Mutating a nanobody against TrbH

The starting design is a 115-residue nanobody with no reliably predicted position on its target, the conjugal transfer protein TrbH from Legionellaceae. Nothing here has been measured: all structures and effects on binding are computed.

Target sequence: MKKLSVLLLVILLSSCTSMQYGNFTVASQSKDIYLAKDATSQLIRIYPPAQNTFYISQKVNDGFGINLIHEMRNKGYGVIENIQPRQKANFFYIVDEIKSGYHYRVSLYIGSQTLSRIYVKTKENIAPTSPWSHKE

Starting design: QVQLVESGGGLVQAGGSLRLSCAASGFTISGYFAAWYRQAPGKEREWVAAISSSGSQTKYADSVKGRFTISRDNAKNTVYLQMNSLKPEDTAVYYCYVQSRRSYWGQGTQVTVSA

Predicted structure:
Amino acid sequence: MKKLSVLLLVILLSSCTSMQYGNFTVASQSKDIYLAKDATSQLIRIYPPAQNTFYISQKVNDGFGINLIHEMRNKGYGVIENIQPRQKANFFYIVDEIKSGYHYRVSLYIGSQTLSRIYVKTKENIAPTSPWSHKE
Amino acid sequence: QVQLVESGGGLVQAGGSLRLSCAASGFTISGYFAAWYRQAPGKEREWVAAISSSGSQTKYADSVKGRFTISRDNAKNTVYLQMNSLKPEDTAVYYCYVQSRRSYWGQGTQVTVSA
């Protein structure tokens, strides 16, 4: 068997390095800022900033990720980037285009927990189409 | 049973081409981000290519840009990696990856590129 922590283990536990990319949407400053602020608002509802430091397991060079880290730090979170090896990494994100040009999903993976929300984009606006989901 | 099964690996001469397939069973991949990773002997696993759940956005590692193409056929529940202009440095075990609530990895398929 392989313990759960070895979901990379049996074959692949040779270190599971940080995910290189996690944002699969066309860059848009207004969208990236909006999504980052909405994600940070949800994090605050669940993880008090003074009590939580997040160790990011991915390289962050996209507009969503840059804005997310900025917003989280502004709210008082400790955010440690470029964790290598993955000995403390406990946070990564995926921003996905689930319907081309129209529907996006933000997913935050925090330890064994997943937060996600779906958004619709029109020409001028972006808005959520669902509440935040919180799964363990 | 949820499974990802890679196929299409093998031995090929430098300059040649291979097409890898990753077939999912036990769940539908159309709602999920997918990617290919590879691991050469003695090295850490590295990301190769990724594709959005809709297929409209793709990204590639610099070492494979222009030579590899990731695609998906959501009706067939399958992700592909077309590898052209192969080099000995591309020799590795290639793994399919899908992230839903959990991370799913395939067992891997060996690609060997001889000079």

Residues are numbered sequentially along each chain, not by an antibody scheme. Every mutation is in the binder, and each mutant is built on and compared with the baseline, the best design so far.

Is F33L+Q57L+Q99M predicted to improve binding, or to be a liability?

Result: Neither; it's about neutral. Each binding loop (CDR1, CDR2 and CDR3) receives a nonpolar side chain, yet the nanobody still finds no definite site. The baseline stays.

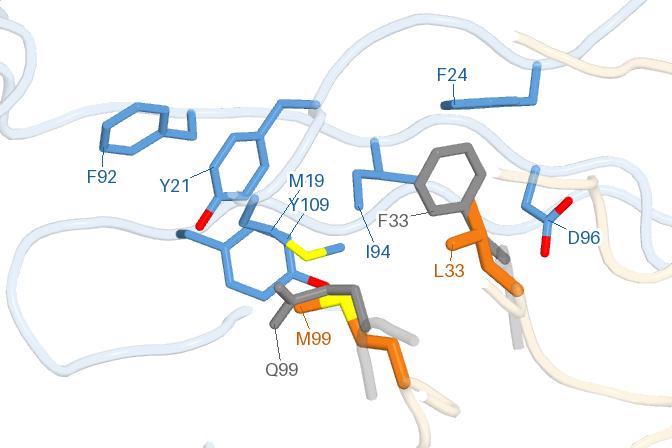
F33L and Q99M (old side chains gray, new ones orange), with target residues including Tyr21, Phe24 and Ile94 in blue. These views use one predicted model apiece and draw its polar contacts as dashes; the text goes by what most predictions agree on, which may be fewer bonds.

Is the interaction with the target likely to be reinforced by S53F+S56M?

Result: No, likely undermined. Two small polar CDR2 residues become large and hydrophobic. Neither design docks convincingly, so contacts cannot explain the decline.

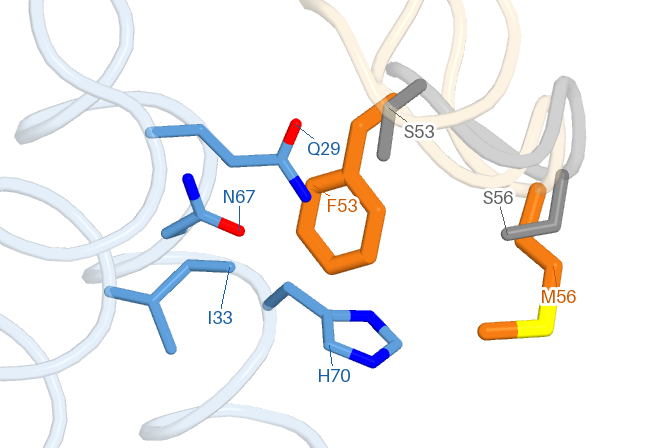
S53F and S56M, the old binder overlaid on the new pose, with target Gln29, Ile33, Asn67 and His70.

Should we expect F33T+S56T to hold the target more firmly than the baseline does?

Result: No, less firmly in the model. CDR1 loses an aromatic ring and CDR2 gains a methyl group. Placement remains uncertain, leaving the cause open.

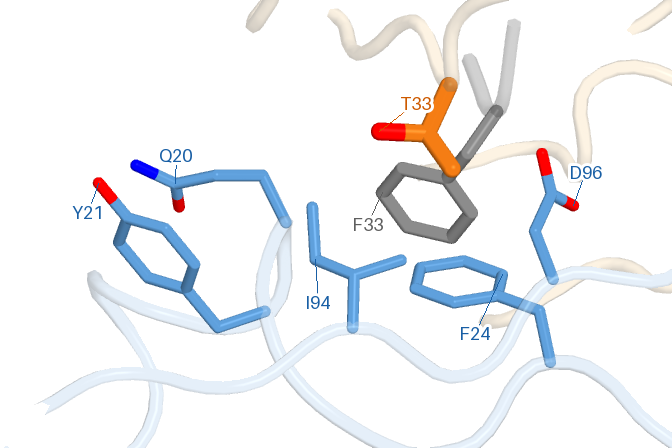
F33T with target Tyr21, Phe24, Ile94 and Asp96.

Would G31P+R101K help or hurt the predicted interaction?

Result: Hurt. Proline restricts the CDR1 backbone, while lysine keeps the positive charge at CDR3 position 101. There is again no dependable interface to interpret, and the starting design remains the baseline.

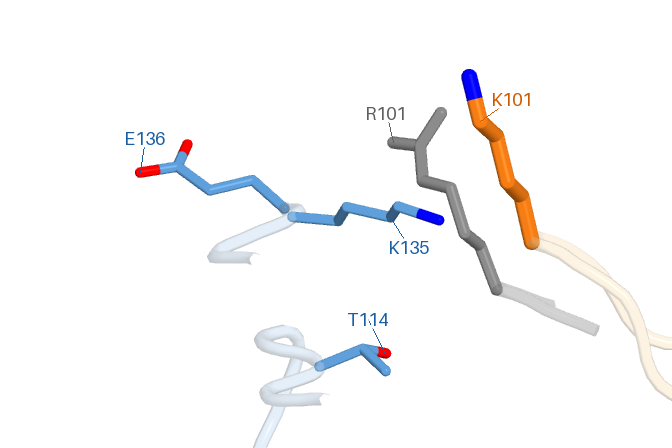
R101K with target Thr114, Lys135 and Glu136.

Does Y97H+R101D+S103R improve modelled binding, or is it a liability?

Result: It improves it greatly, and this mutant becomes the baseline. With these CDR3 mutations, the nanobody settles into a definite site. His97 hydrogen-bonds to target Tyr21, Asp101 forms a salt bridge with target Lys135, and Arg103 rests against target Phe92. Aspartate plausibly attracts a lysine that the earlier Arg101 and Lys101 would repel, but no single mutation can take the credit.

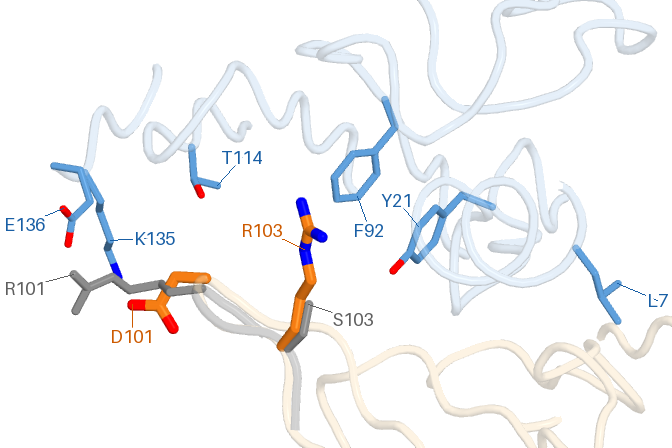
R101D and S103R with target Phe92, Thr114 and Lys135.

Is F33I+S100G likely to reinforce the interaction?

Result: No, it is likely left much as is, and the baseline stays. In CDR1, Phe33 touches target Tyr21, Phe24 and Ile94; the smaller Ile33 trades Tyr21 for target Asp96. In CDR3, Gly100 lacks Ser100's backbone hydrogen bond to target Tyr109. The binder also loses hydrogen bonds to Tyr21, perhaps offset by Ser54 meeting target Lys99 and Ser100.

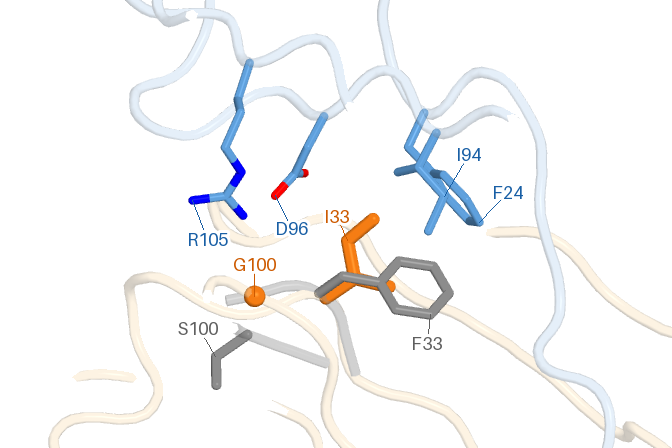
F33I and S100G, the old binder overlaid on the new pose, with target Phe24, Ile94, Asp96 and Arg105.

Does F33I+Q99M leave the target bound more firmly in the model?

Result: No, about as firmly, so neither mutation is kept. Gln99 in CDR3 hydrogen-bonds to target Tyr21 and nestles against target Phe92, Ile94 and Tyr109, whereas Met99 lies against target Gln20. Ile33 keeps target Phe24 and gains Asp96, but gives up Tyr21 and Ile94. The contacts do not explain why these losses cost so little.

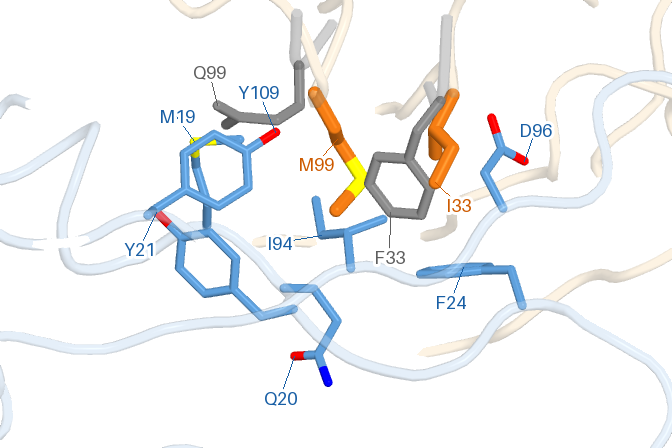
F33I and Q99M with target Gln20, Tyr21, Phe24 and Asp96.

Would S54R+Q99M be expected to help or hurt the interaction?

Result: Help, and both mutations are carried forward. In CDR2, Ser54's hydrogen bonds to target Glu97 give way to a long arginine lying along the target from Glu97 to Ser100. Met99 loses glutamine's hydrogen bond but stays against target Tyr21 and Ile94, suitable neighbours for a nonpolar side chain. Framework Tyr37 now bonds to Tyr21 instead. Earlier mutants containing Q99M are neutral, which suggests a role for Arg54 without isolating it.

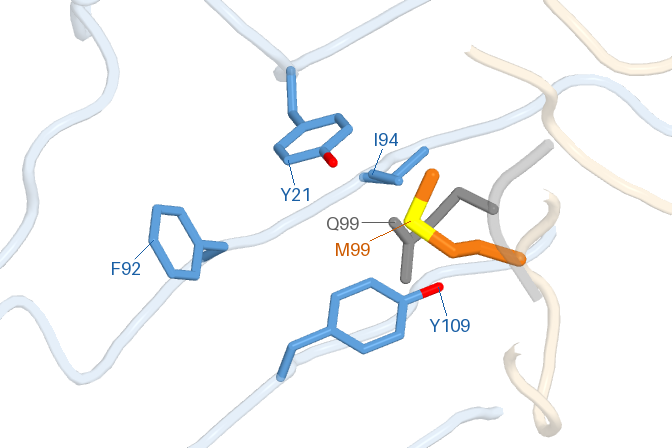
Q99M with target Tyr21, Phe92, Ile94 and Tyr109.

Does R54Q+Q57D improve predicted binding, or is it a liability?

Result: It's a severe liability, and the nanobody no longer docks reliably. In the baseline, Arg54 lines the target's Glu97 to Ser100 stretch, while Gln57 touches target Phe24 and bonds to the backbone of target Thr25. Both mutations make CDR2 more negative, which may be unwelcome near the target's acidic Asp96 and Glu97.

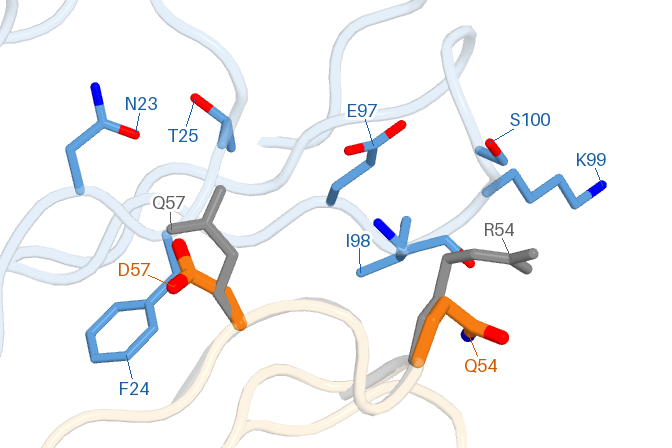
R54Q and Q57D, overlaid on the baseline pose, with target Phe24, Thr25 and Glu97 to Ser100.

Is the interaction likely to be reinforced by F33I+H97Y?

Result: No, likely undermined. His97 only grazes target Tyr21, while the larger Tyr97 leans on target Met19. Ile33 also leaves Tyr21, gaining target Met19 and Asp96. Hydrogen bonds from binder Tyr37 to Tyr21 and from binder Gln57 to target Thr25 disappear. Since F33I has appeared in neutral mutants, Tyr97 is the likelier cause.

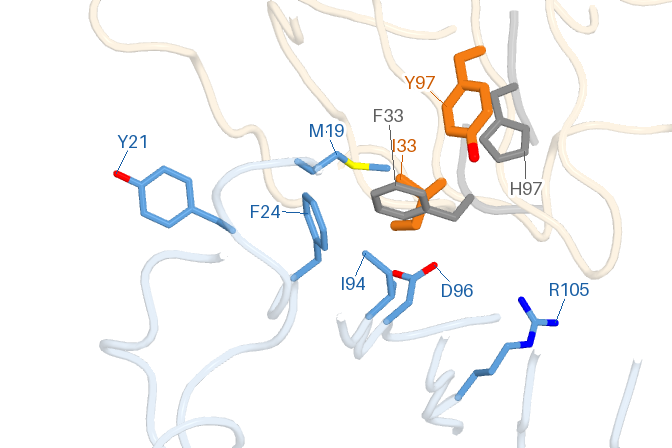
F33I and H97Y with target Met19, Tyr21, Phe24 and Ile94.

On the present baseline, is F33I+S100G predicted to hold the target more firmly?

Result: Yes, more firmly, making this the new baseline. Ile33 again trades target Tyr21 for Asp96, but this time Gly100 preserves the backbone hydrogen bond to target Tyr109, while shedding serine's contact with target Arg105. Binder Lys59 gains contact with Tyr21 and a bond to the backbone of target Asn23, though Gln57 and Arg103 lose some hydrogen bonding. The same pair is neutral without S54R+Q99M, so its value depends on the surrounding sequence.

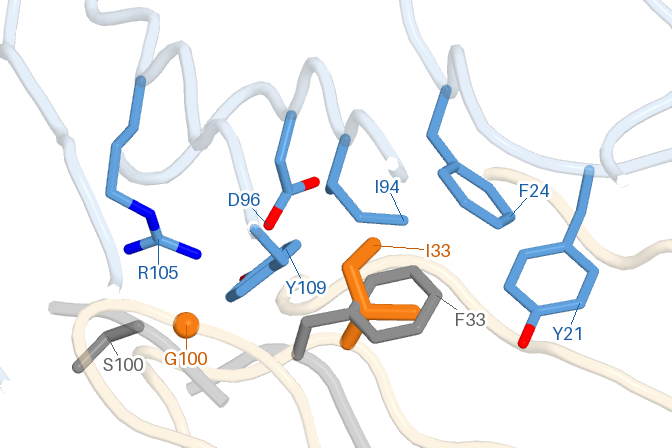
F33I and S100G with target Phe24, Ile94, Asp96 and Tyr109.

Would G31S+R103L help or hurt the modelled interaction?

Result: Hurt. Ser31 in CDR1 keeps glycine's backbone hydrogen bond to target Arg105. Leu103 still touches target Tyr109, but cannot reproduce arginine's hydrogen bonds to the backbone of target Gly111 and Gln113. That loss is a plausible cause, apparently not repaid by new backbone bonds from binder Met99 and Asp101.

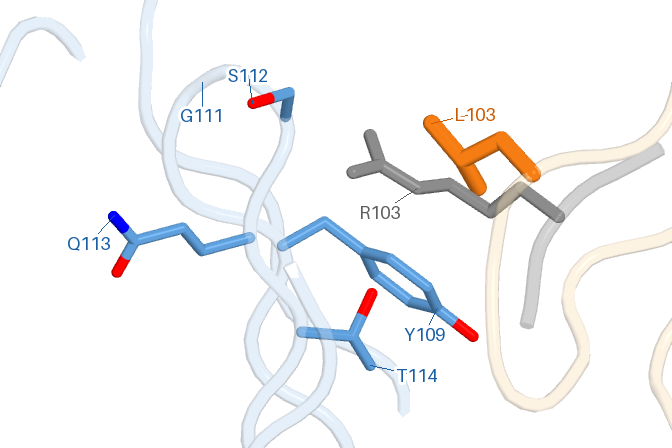
R103L with target Tyr109 and Gly111 to Thr114.

Is G31W+S53K expected to improve binding, or to be a liability?

Result: It's a major liability. Trp31 makes no lasting contact, forfeiting Gly31's bond to target Arg105. In CDR2, Ser53's hydrogen bond to target Asp96 is lost; Lys53 bonds to target Tyr109 but brings its positive charge close to Arg105. The nanobody shifts, and its Arg54 leaves target Lys99 and Ser100. Bulk and repulsion may both contribute.

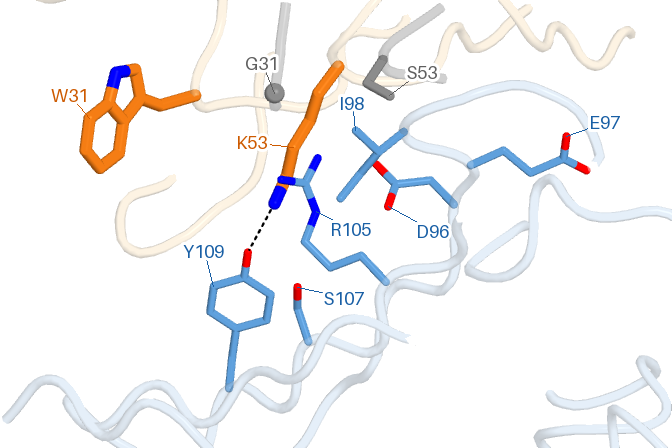
G31W and S53K with target Asp96, Arg105 and Tyr109.

Is I51M+S52W+S53Y likely to reinforce the interaction?

Result: No, it likely undermines it badly. Met51 loses isoleucine's faint contact with target Phe24. Trp52 keeps serine's contact with Phe24 and reaches target Asp96, while Tyr53 exchanges the Asp96 hydrogen bond for contact with target Ile98. The binder moves, separating Ile33 from Phe24 and framework Tyr37 and Trp47 from target Tyr21. Large rings probably do not fit where the serines sit.

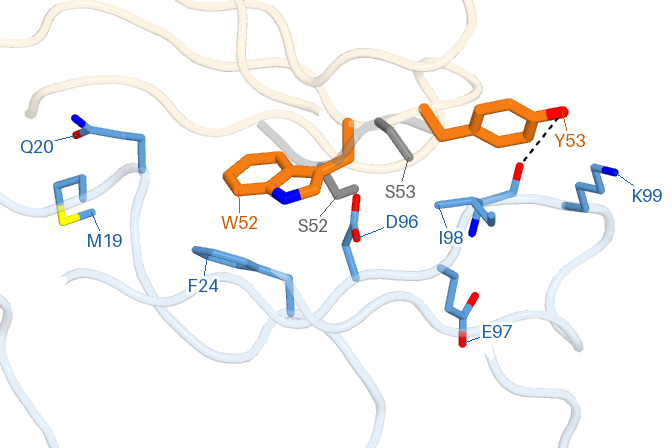
S52W and S53Y with target Phe24, Asp96 and Ile98.

Should we expect Y32V+K59H to leave the target bound more firmly?

Result: No, far less firmly in the model. Tyr32 in CDR1 has no consistent contact, and Val32 only brushes target Asp96 and Arg105. His59 keeps target Phe24 but swaps target Tyr21 for Met19 and loses lysine's bond to target Asn23. Binder Tyr37, Trp47 and Ala50 also lose Tyr21. Histidine may lack the necessary reach, or Tyr32 may support its own loop.

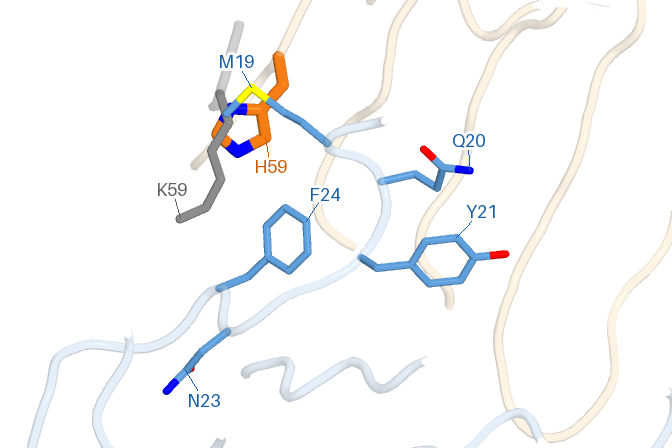
K59H with target Met19, Tyr21, Asn23 and Phe24.

The best design overall carries F33I+S54R+Y97H+Q99M+S100G+R101D+S103R. It has a confidently modelled interface and is predicted to bind far better than the start.

Final design: QVQLVESGGGLVQAGGSLRLSCAASGFTISGYIAAWYRQAPGKEREWVAAISSRGSQTKYADSVKGRFTISRDNAKNTVYLQMNSLKPEDTAVYYCHVMGDRRYWGQGTQVTVSA

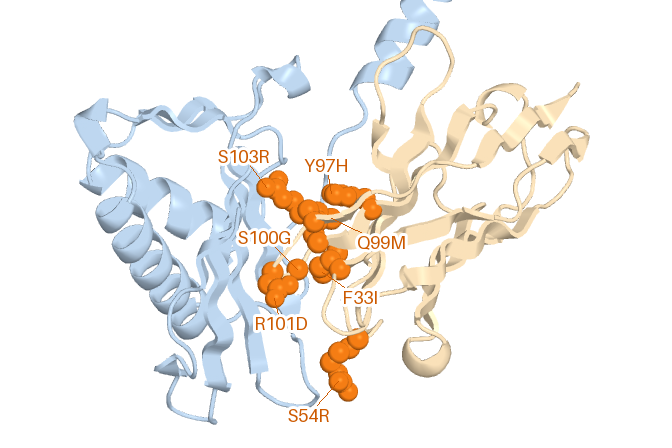
The final complex, target pale blue and binder pale orange, with side chains that differ from the start as orange spheres.

The predictions favor a binder that covers the target's Tyr21, Phe24 and Ile94 with nonpolar side chains, here Ile33, Trp47, Ala50 and Met99. Around these they favor polar partners: Tyr37 for target Tyr21, Ser53 for target Asp96, and an acidic residue at 101 for target Lys135. Long polar side chains at binder positions 57, 59 and 103 reach the target's backbone, and Arg54 lies along its Ile98 to Ser100 loop. Glycines at 31 and 100 suffice for backbone bonds to target Arg105 and Tyr109.

Because the mutations come in groups, the warnings are inferences. The predictions disfavor bulky residues at binder positions 31, 52 and 53, positive charge beside target Arg105, a more acidic CDR2, tyrosine at 97, leucine at 103, and changes that pull the framework away from target Tyr21.